Computed substitutions in an antibody Fv against a bacterial BP74 N-terminal domain-containing protein

The surface covered by the binder is a mixed patch of loops, strand and helix. A central loop offers nonpolar side chains beside acidic ones, arginines on neighboring strands add positive charge, and a helix contributes an exposed tyrosine at one edge. The target is BP74 N-terminal domain-containing protein, and the binder is an antibody Fv with a heavy chain (HC) and a light chain (LC). Every structure here is predicted, and every judgment of binding derives from interface scores computed on those structures, not from measurement.

Target sequence: MHRPNAPAFFAMTDTDGQPRFIIRIDRVETIEHARNILAGTEKQRIHVRGTIVKRPADYNPGWRYHLHPDSIEFFELSMEVCDAAIQYVEDHLEEVGGSTLPGCYWCPWSSRLVAEVTDEIET

Starting design: VH: QVQLVQSGAEVKKPGSSVKVSCKASGGIFSIYGLSWVRQAPGQGLEWMGGISIELDLTNYAQKFQGRVTITADESSAYMELSSLRSEDTAVYYCATLDPDIDDPVRTYWGQGTLVTVSS VL: DIQMTQSPSTLSASVGDRVTITCRASQNVSSYFAWYQQKPGKAPNLLIYKVSTLYTGVPSRFSGSGSGTEFTLTISSLQPDDLATYYCQQRVALTTFGQGTKVEVK

Predicted complex (target, then binder):
Amino acid sequence: MHRPNAPAFFAMTDTDGQPRFIIRIDRVETIEHARNILAGTEKQRIHVRGTIVKRPADYNPGWRYHLHPDSIEFFELSMEVCDAAIQYVEDHLEEVGGSTLPGCYWCPWSSRLVAEVTDEIET
Amino acid sequence: QVQLVQSGAEVKKPGSSVKVSCKASGGIFSIYGLSWVRQAPGQGLEWMGGISIELDLTNYAQKFQGRVTITADESSAYMELSSLRSEDTAVYYCATLDPDIDDPVRTYWGQGTLVTVSS
Amino acid sequence: DIQMTQSPSTLSASVGDRVTITCRASQNVSSYFAWYQQKPGKAPNLLIYKVSTLYTGVPSRFSGSGSGTEFTLTISSLQPDDLATYYCQQRVALTTFGQGTKVEVK
């Protein structure tokens, strides 16, 4: 079953402006929220959180992990309990789900959506 | 305006436990990430762990794994440290260490709770 | 855990002096970096976040710089009110603080 506006793919980054990390969003309400972030009409819940899957995804090249598409949410207030930089997760991936990011839950503090890349991924 | 008010000073024997409370006033407590930071006399700051009430998620510094438990209710957070040693003598702070990347940034610290561990 | 090492441990300077404190991280912390000020008998206060952004109400004589593994806090003209201990903090994974730098006025 194909929905006209799903899936959608977005690039996010952290404070460095690199790296570029691609997320897939399947839920229409979450896709609309992401588009509102990029349009500048949503300014509060702008940070990405979700569950790490410790396997590569084809749409997220260069990384050994990705966010589970169904787990992706946006949040406003950062917190240290699940905060880690994109590159730090990559460098310590084998420790994720233990004492590092228990439950594989991740709420990167400085994450920002920078672009929708749906056309780039599907073409 | 949010204020974090901590429970009073405690004197404990080695091997016992201590539970320090931190009560928020003037705000919505459940949306904050809350951390516990301690400072031994003449020493630096040590992050012990934190909690997100919204996410029902806790995390602890490796040094304190197995000895620290952080919990919360609607208006208060609690830090319990077990198997106390003299080296655990310190001032214990609760804090919101969340300088949001957008203005205005908010950080709030409790007044600190002195825990003295002596025989 | 990421270790944060400050230098010097103690610094004595005169009012009006330019003061520089450094912090080195054991791993790249990118821009996930902050400075705190703690006056005697008080809880710490956030001074600078994201390396160089002053927290609300912090005097402009304070500045932060650096990236990656090396960071600097500068006080352009030391004032008596700046008598404090300064801590760096990383937030690239959980958090850790530096050991502190005590600033004394001669």
């Amino acid at each position: 079953m194909h929905r006209p506006n799903a899936p959608a793919f977005f690039a996010m980054t952290d404070t460095d402006g690199q790296p570029r990390f691609i997320i897939r969003i399947d839920r229409v309400e979450t896709i609309e929220h992401a588009r509102n972030i990029l349009a500048g009409t949503e300014k509060q819940r702008i940070h990405v959180r979700g569950t790490i899957v410790k396997r590569p995804a084809d749409y997220n090249p260069g990384w050994r992990y990705h966010l589970h598409p169904d787990s992706i949410e946006f949040f406003e207030l950062s917190m240290e309990v699940c905060d880690a930089a994109i590159q730090y997760v990559e460098d310590h991936l084998e420790e994720v789900g233990g004492s590092t990011l228990p439950g594989c839950y991740w709420c990167p503090w400085s994450s920002r959506l920078v672009a929708e890349v749906t056309d780039e991924i599907e073409t | 305006q949010v204020q974090l008010v901590q429970s009073g000073a405690e004197v404990k024997k080695p091997g016992s436990s201590v539970k320090v409370s931190c009560k928020a006033s003037g705000g919505i407590f459940s949306i904050y990430g809350l951390s516990w930071v301690r400072q031994a006399p003449g020493q630096g700051l040590e992050w012990m762990g934190g909690i997100s009430i919204e996410l029902d998620l806790t995390n602890y510094a490796q040094k304190f794994q197995g000895r620290v438990t952080i919990t919360a209710d609607e208006s208060s957070a609690y830090m319990e440290l077990s198997s106390l040693r003299s080296e655990d003598t310190a001032v214990y702070y609760c804090a919101t260490l969340d300088p949001d990347i957008d203005d205005p940034v908010r950080t709030y610290w409790g007044q600190g709770t002195l825990v003295t561990v002596s025989s | 855990d990421i270790q944060m090492t400050q230098s010097p441990s103690t610094l004595s300077a005169s009012v009006g002096d330019r003061v520089t404190i450094t912090c080195r991280a054991s791993q790249n912390v990118s821009s996930y970096f902050a400075w705190y000020q703690q006056k005697p008998g008080k809880a710490p206060n956030l001074l600078i976040y994201k390396v160089s952004t002053l927290y609300t109400g912090v005097p402009s004589r304070f500045s932060g710089s650096g990236s990656g593994t090396e960071f600097t806090l500068t006080i352009s003209s030391l004032q008596p009110d700046d008598l404090a201990t300064y801590y760096c903090q990383q937030r690239v994974a959980l958090t850790t603080f530096g050991q502190g730098t005590k600033v004394e006025v001669k």

Residues are numbered sequentially along each chain. In the starting model, the heavy chain covers the central loop: HC S35 hydrogen-bonds to target E80, HC N59 to the backbone of V81, and HC E54 forms a salt bridge with R49. HC L55 and L57 supply nonpolar contact around Y105. The light chain takes the other side, with LC R91 paired to D83 and LC V92 resting against A85 and Y88. Each design below is compared with its parent, the best design so far.

The first design carries HC S52T, in CDR-H2, and is favored by the calculation over the starting design. S52 only grazes target M79 and V81, whereas T52 settles against M79. Away from the substitution, LC S31 gains a hydrogen bond to D16. Threonine's additional methyl group probably suits the nonpolar methionine better than serine does. This design becomes the parent.

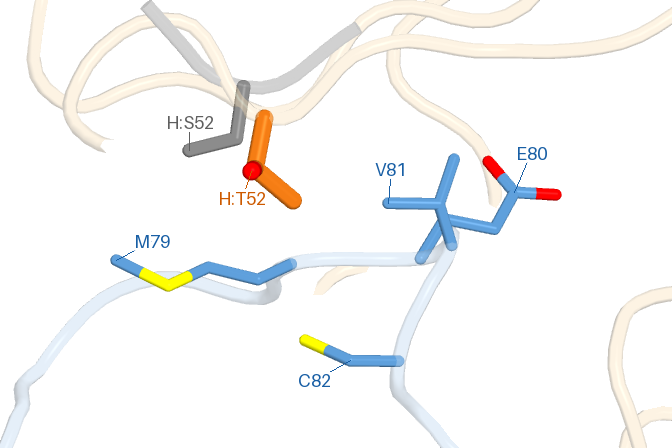
Close-up of HC S52T, with the old side chain in gray, the new one in orange and target residues M79, E80, V81 and C82 in blue. These views use one predicted model apiece and draw its polar contacts as dashes; some don't hold up in repeat predictions, and the text doesn't count them.

The next design makes one substitution in CDR-L3, LC L94G, and the calculation disfavors it. In the parent, L94 lies against target V81; G94 has only slight contact with D83, and the hydrogen bond from LC S31 to D16 disappears as well. A likely cost in this parent is the nonpolar side chain that glycine lacks. L94 is retained.

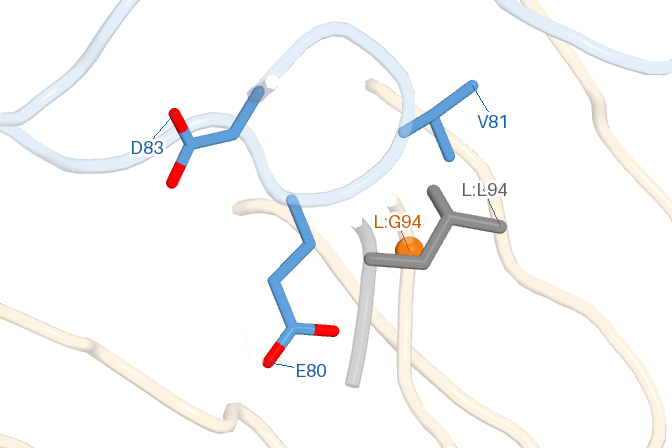
Close-up of LC L94G, with target residues E80, V81 and D83.

HC S35P, HC L97K and LC S30Y are made together, in CDR-H1, CDR-H3 and CDR-L1. The calculation favors the combination, and all three are carried forward. P35 exchanges the serine's hydrogen bond to target E80 for packing against the same residue. K97 grazes S78 where L97 grazed E80, and Y30 gives up a hydrogen bond to D16 but lies against Q87. Nearby, HC R106 gains a salt bridge with E80, HC P104 meets W109, and LC R91 hydrogen-bonds to S110, while HC I31 and R106 lose contact with L77 and HC D100 leaves W109. The new charge pairing with E80 may help, but the separate contributions remain unknown.

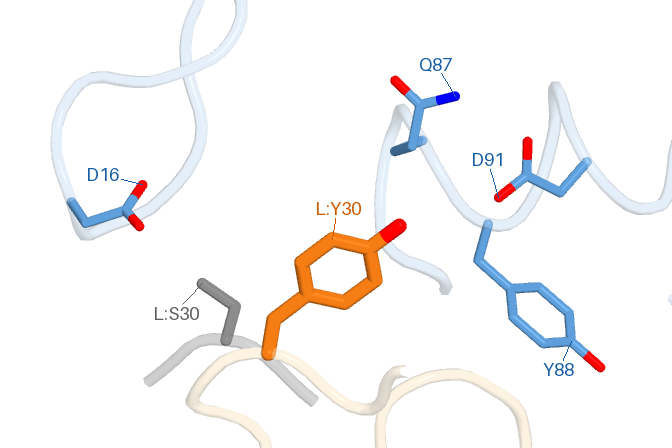
Close-up of LC S30Y, with target residues D16, Q87, Y88 and D91.

The following design combines HC Y32H in CDR-H1 with LC V92W and LC T95N in CDR-L3. It is strongly disfavored by the calculation. In the parent, HC Y32 packs against target L77 and S78, LC V92 packs against Y88 and shares a backbone-to-backbone hydrogen bond with A85, and LC T95 makes only light contact with E80. The model does not place the three replacements reliably, so their new contacts cannot be read. Tryptophan's bulk at position 92 is one possible problem, though the substitutions are not separated. The parent is unchanged.

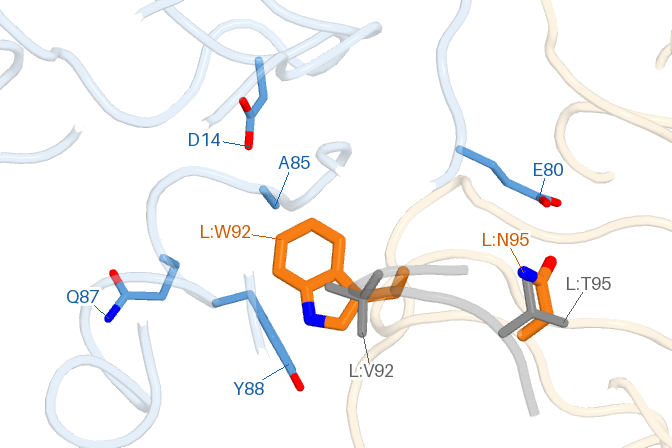
Close-up of LC V92W and LC T95N, with target residues D14, E80, A85, Q87 and Y88.

HC T52D and LC Y32R place a negative charge in CDR-H2 and a positive one in CDR-L1. The pair is favored by the calculation and defines the new parent. D52 leaves target M79, hydrogen-bonds to S78 and packs against V81. R32 keeps its contact with A85, loses that with S110, and forms salt bridges with D14 and D83. HC P35 now reaches M79, HC W47 reaches E80, and HC N59 exchanges a hydrogen bond to the backbone of S99 for one to the backbone of V81. Opposite charges plausibly account for the arginine's new contacts, but the gain cannot be assigned to either substitution.

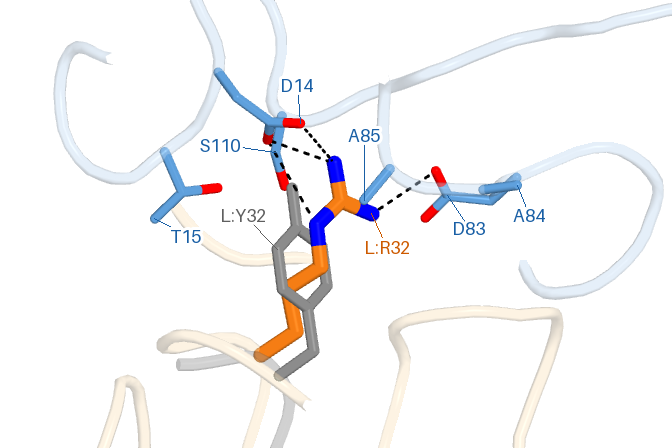
Close-up of LC Y32R, with target residues D14, T15, D83, A84, A85 and S110.

HC E54D shortens an acidic side chain in CDR-H2, and the calculation neither favors nor disfavors it. E54 forms salt bridges with target R45 and R49; D54 merely grazes R49. The shorter side chain probably reaches the arginines less well, yet the contacts do not explain why the loss leaves the score essentially unmoved. The parent keeps E54.

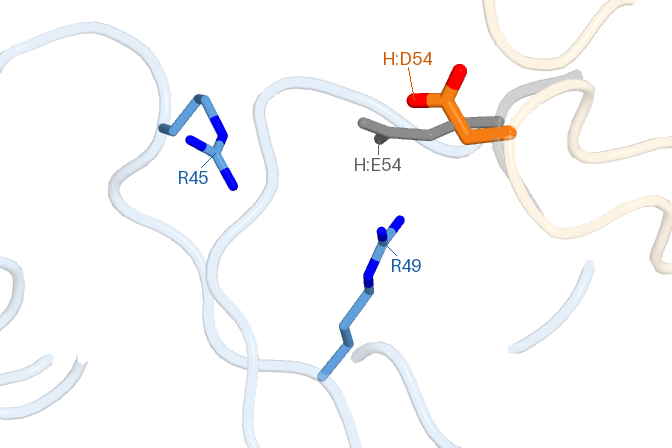
Close-up of HC E54D, with target residues R45 and R49.

HC I51V, LC R32Y and LC L94G are tested together, and as a set they are favored by the calculation. V51 grazes target V81 just as I51 does. Y32 surrenders the salt bridges with D14 and D83, keeps A85 and regains S110. G94 has no steady contact, whereas L94 packs against E80 and V81 and shares a backbone hydrogen bond with D83. Elsewhere, HC N59 adds a hydrogen bond to the backbone of E80, while HC L57 withdraws from V81 and C82. More contact is lost than gained, so the contacts do not explain the improvement. LC L94G is disfavored alone in an earlier parent, which suggests that its effect depends on context. All three substitutions enter the parent.

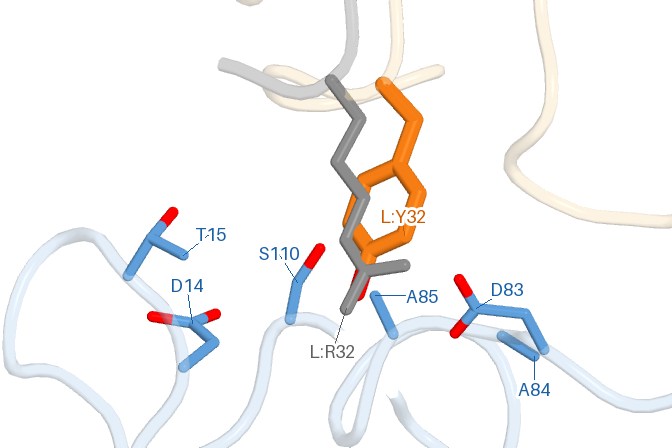
Close-up of LC R32Y, with target residues D14, T15, D83, A84, A85 and S110.

With HC I31T, in CDR-H1, the calculation shows no meaningful preference. Neither I31 in this parent nor T31 holds a steady contact with the target, so a polar side chain replaces a nonpolar one without visible consequence at the interface. That absence of contact is consistent with the flat result. I31 stays.

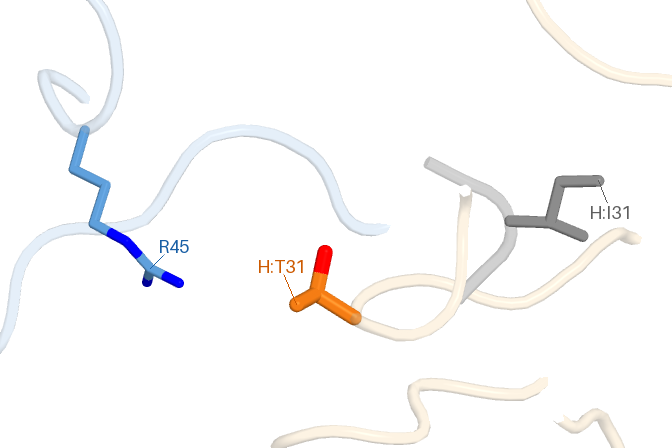
Close-up of HC I31T, with the old binder laid onto the new pose and target residue R45 shown.

The next design joins HC E54Q and HC N59I in CDR-H2 to HC D102V in CDR-H3, and is strongly disfavored by the calculation. E54 and D102 form salt bridges with target R49 and R112; Q54 has no steady contact, and V102 only grazes H47 and W109. N59 hydrogen-bonds to the backbone of E80 and V81, while I59 offers just nonpolar packing against M79 and V81. HC W47 gains V81, but HC P35 loses M79 and HC D52 loses both S78 and V81. Removing two negative charges that face arginines is a reasonable suspect, although the three substitutions cannot be ranked. None is kept.

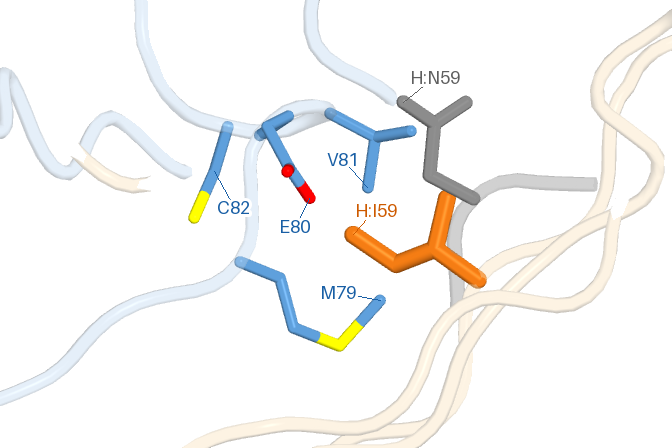
Close-up of HC N59I, with target residues M79, E80, V81 and C82.

HC L55F, HC D102V and LC V92L form another combination that the calculation strongly disfavors. F55 stays against target R49 but loses Y105. V102 lacks the salt bridge of D102 and makes only slight contact with H47, W109 and R112. L92 retains Y88 and adds A85, so its own contacts show no deficit. The lost charge pairing with R112 may contribute, but no substitution is isolated. The parent stands.

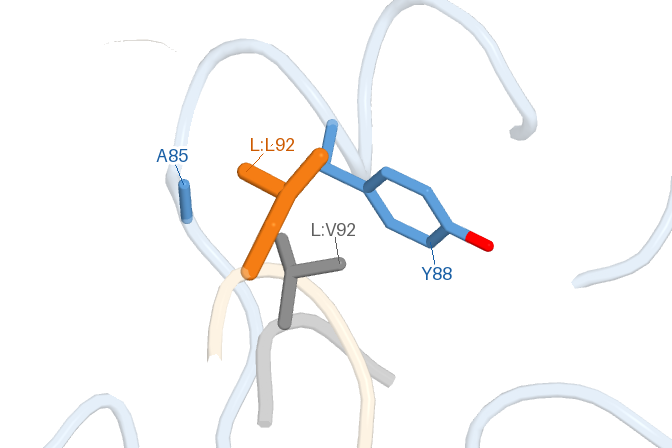
Close-up of LC V92L, with target residues A85 and Y88.

Two light-chain substitutions, LC Y32G and LC V92I, are strongly disfavored together. Y32 packs against target A85 and S110, whereas G32 just brushes T15. I92 holds Y88, packs against A85 and gains a backbone-to-backbone hydrogen bond with it. LC R91, however, loses its salt bridge with D83. The missing aromatic side chain at position 32 is a plausible cost, though the added isoleucine cannot be cleared. Y32 and V92 remain.

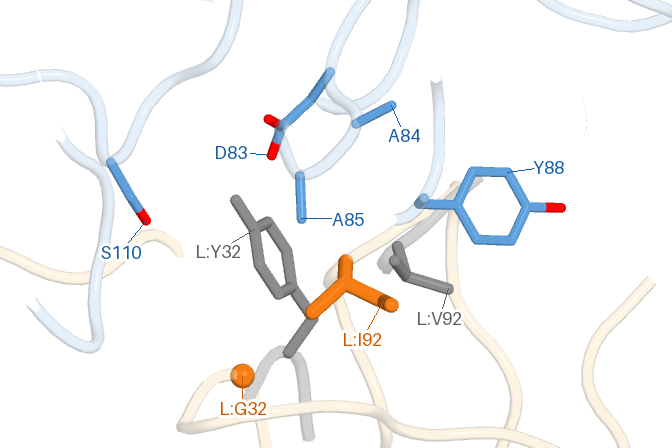
Close-up of LC V92I and LC Y32G, with target residues D83, A84, A85, Y88 and S110.

HC F29W, HC P104W and LC Y30F together are strongly disfavored by the calculation. W29 grazes target L77, where F29 has no steady contact. W104 extends the proline's contact with W109 to S78, M79 and E80, with a hydrogen bond to E80. F30 still packs against Q87 but, without tyrosine's hydroxyl, loses the hydrogen bond to D91. LC T95 gains a hydrogen bond to E80, while HC D52 loses S78, HC N59 loses the backbone of V81, and HC K97 loses M79. The larger tryptophan may disturb its neighbors, so new contact need not mean a better predicted interface. The parent is retained.

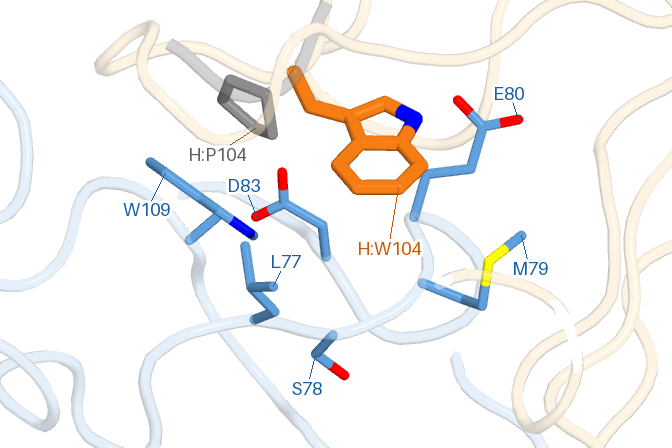
Close-up of HC P104W, with target residues L77, S78, M79, E80, D83 and W109.

HC F29L and HC T58Y leave the calculation essentially indifferent. None of the four side chains, old or new, holds a steady contact with the target. Changes in size at these two positions therefore appear to matter little to the predicted interface, at least in this pairing. Neither substitution is carried forward.

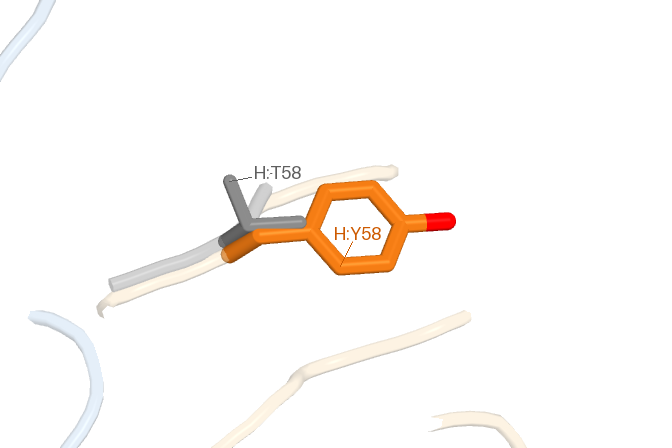
Close-up of HC T58Y, with no target residue close enough to be drawn.

HC F29I, HC G50F and LC Q27A make up a design that is strongly disfavored. At HC position 29 there is no steady contact before or after. G50 grazes target M79, E80 and V81, while F50 packs firmly against all three. LC A27 cannot keep the hydrogen bond that Q27 makes to H92. HC L57 gains V81, but HC P35 loses M79, HC D52 loses V81, and HC N59 loses its hydrogen bond to the backbone of V81. Phenylalanine's bulk may displace these neighbors, although the loss of Q27 is not separated from it. The parent holds.

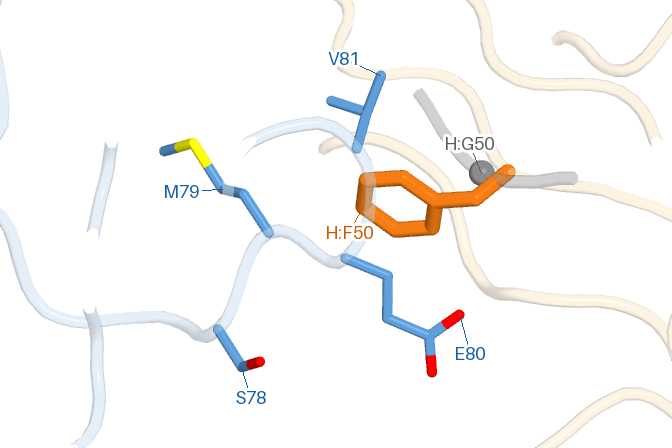
Close-up of HC G50F, with target residues S78, M79, E80 and V81.

HC F29Y and HC P35D, both in CDR-H1, are strongly disfavored as a pair. F29 has no steady contact in the parent, and P35 packs against target M79 and E80. Neither replacement is placed reliably by the model, so the new contacts are uninformative. A negative charge near acidic E80 and nonpolar M79 is a plausible liability at position 35, but the pair does not prove it. P35 is kept.

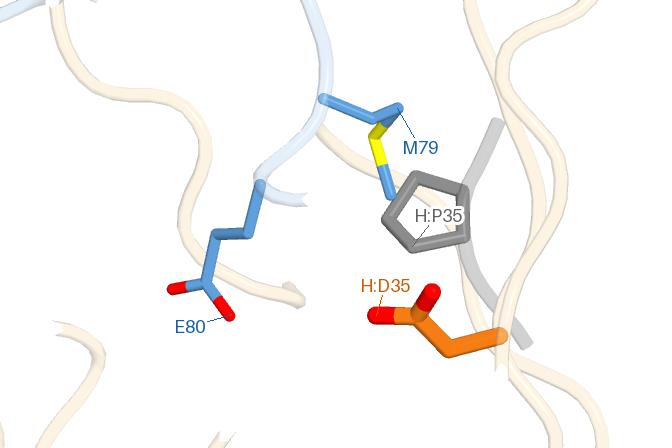
Close-up of HC P35D, with target residues M79 and E80.

The overall best is the design that introduces HC I51V, LC R32Y and LC L94G. The calculation strongly favors it over the starting design, from which it differs by HC S35P, I51V, S52D and L97K and by LC S30Y and L94G.

Final design: VH: QVQLVQSGAEVKKPGSSVKVSCKASGGIFSIYGLPWVRQAPGQGLEWMGGVDIELDLTNYAQKFQGRVTITADESSAYMELSSLRSEDTAVYYCATKDPDIDDPVRTYWGQGTLVTVSS VL: DIQMTQSPSTLSASVGDRVTITCRASQNVYSYFAWYQQKPGKAPNLLIYKVSTLYTGVPSRFSGSGSGTEFTLTISSLQPDDLATYYCQQRVAGTTFGQGTKVEVK

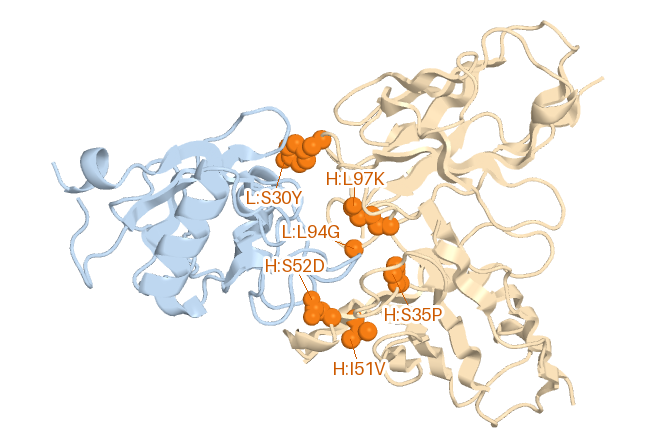
The whole final complex, with the target in pale blue, the binder in pale orange, and side chains that differ from the start as orange spheres.

For this target, the predictions favor a heavy chain that fits closely around the M79–V81 loop. Compact P35 and G50 suit its center; D35 and F50 appear only in strongly disfavored combinations. At HC position 52, threonine is favored over serine on its own, and aspartate is favored later alongside another substitution. HC N59 supplies polar contact to the loop's backbone, and the nonpolar isoleucine occurs in a strongly disfavored set. Acidic side chains suit the arginines: D102 faces R112, and both designs with V102 fare badly, though always with other changes. E54 faces R49, but aspartate scores about the same there, so that salt bridge may not be essential.

On the light chain, V92 fits beside A85 and Y88; tryptophan, leucine and isoleucine all occur in strongly disfavored combinations, even where contacts increase. Y30 offers both packing and a hydrogen bond near the helix. At position 32, tyrosine and arginine each appear in favored combinations, while glycine appears in a disfavored one. Position 94 depends on context. HC positions 29, 31 and 58 lack steady contact in the final model and offer little evident leverage. The main things to avoid are bulk forced against the central loop and the loss of polar or charged partners, with the caution that most of these lessons come from substitutions made together.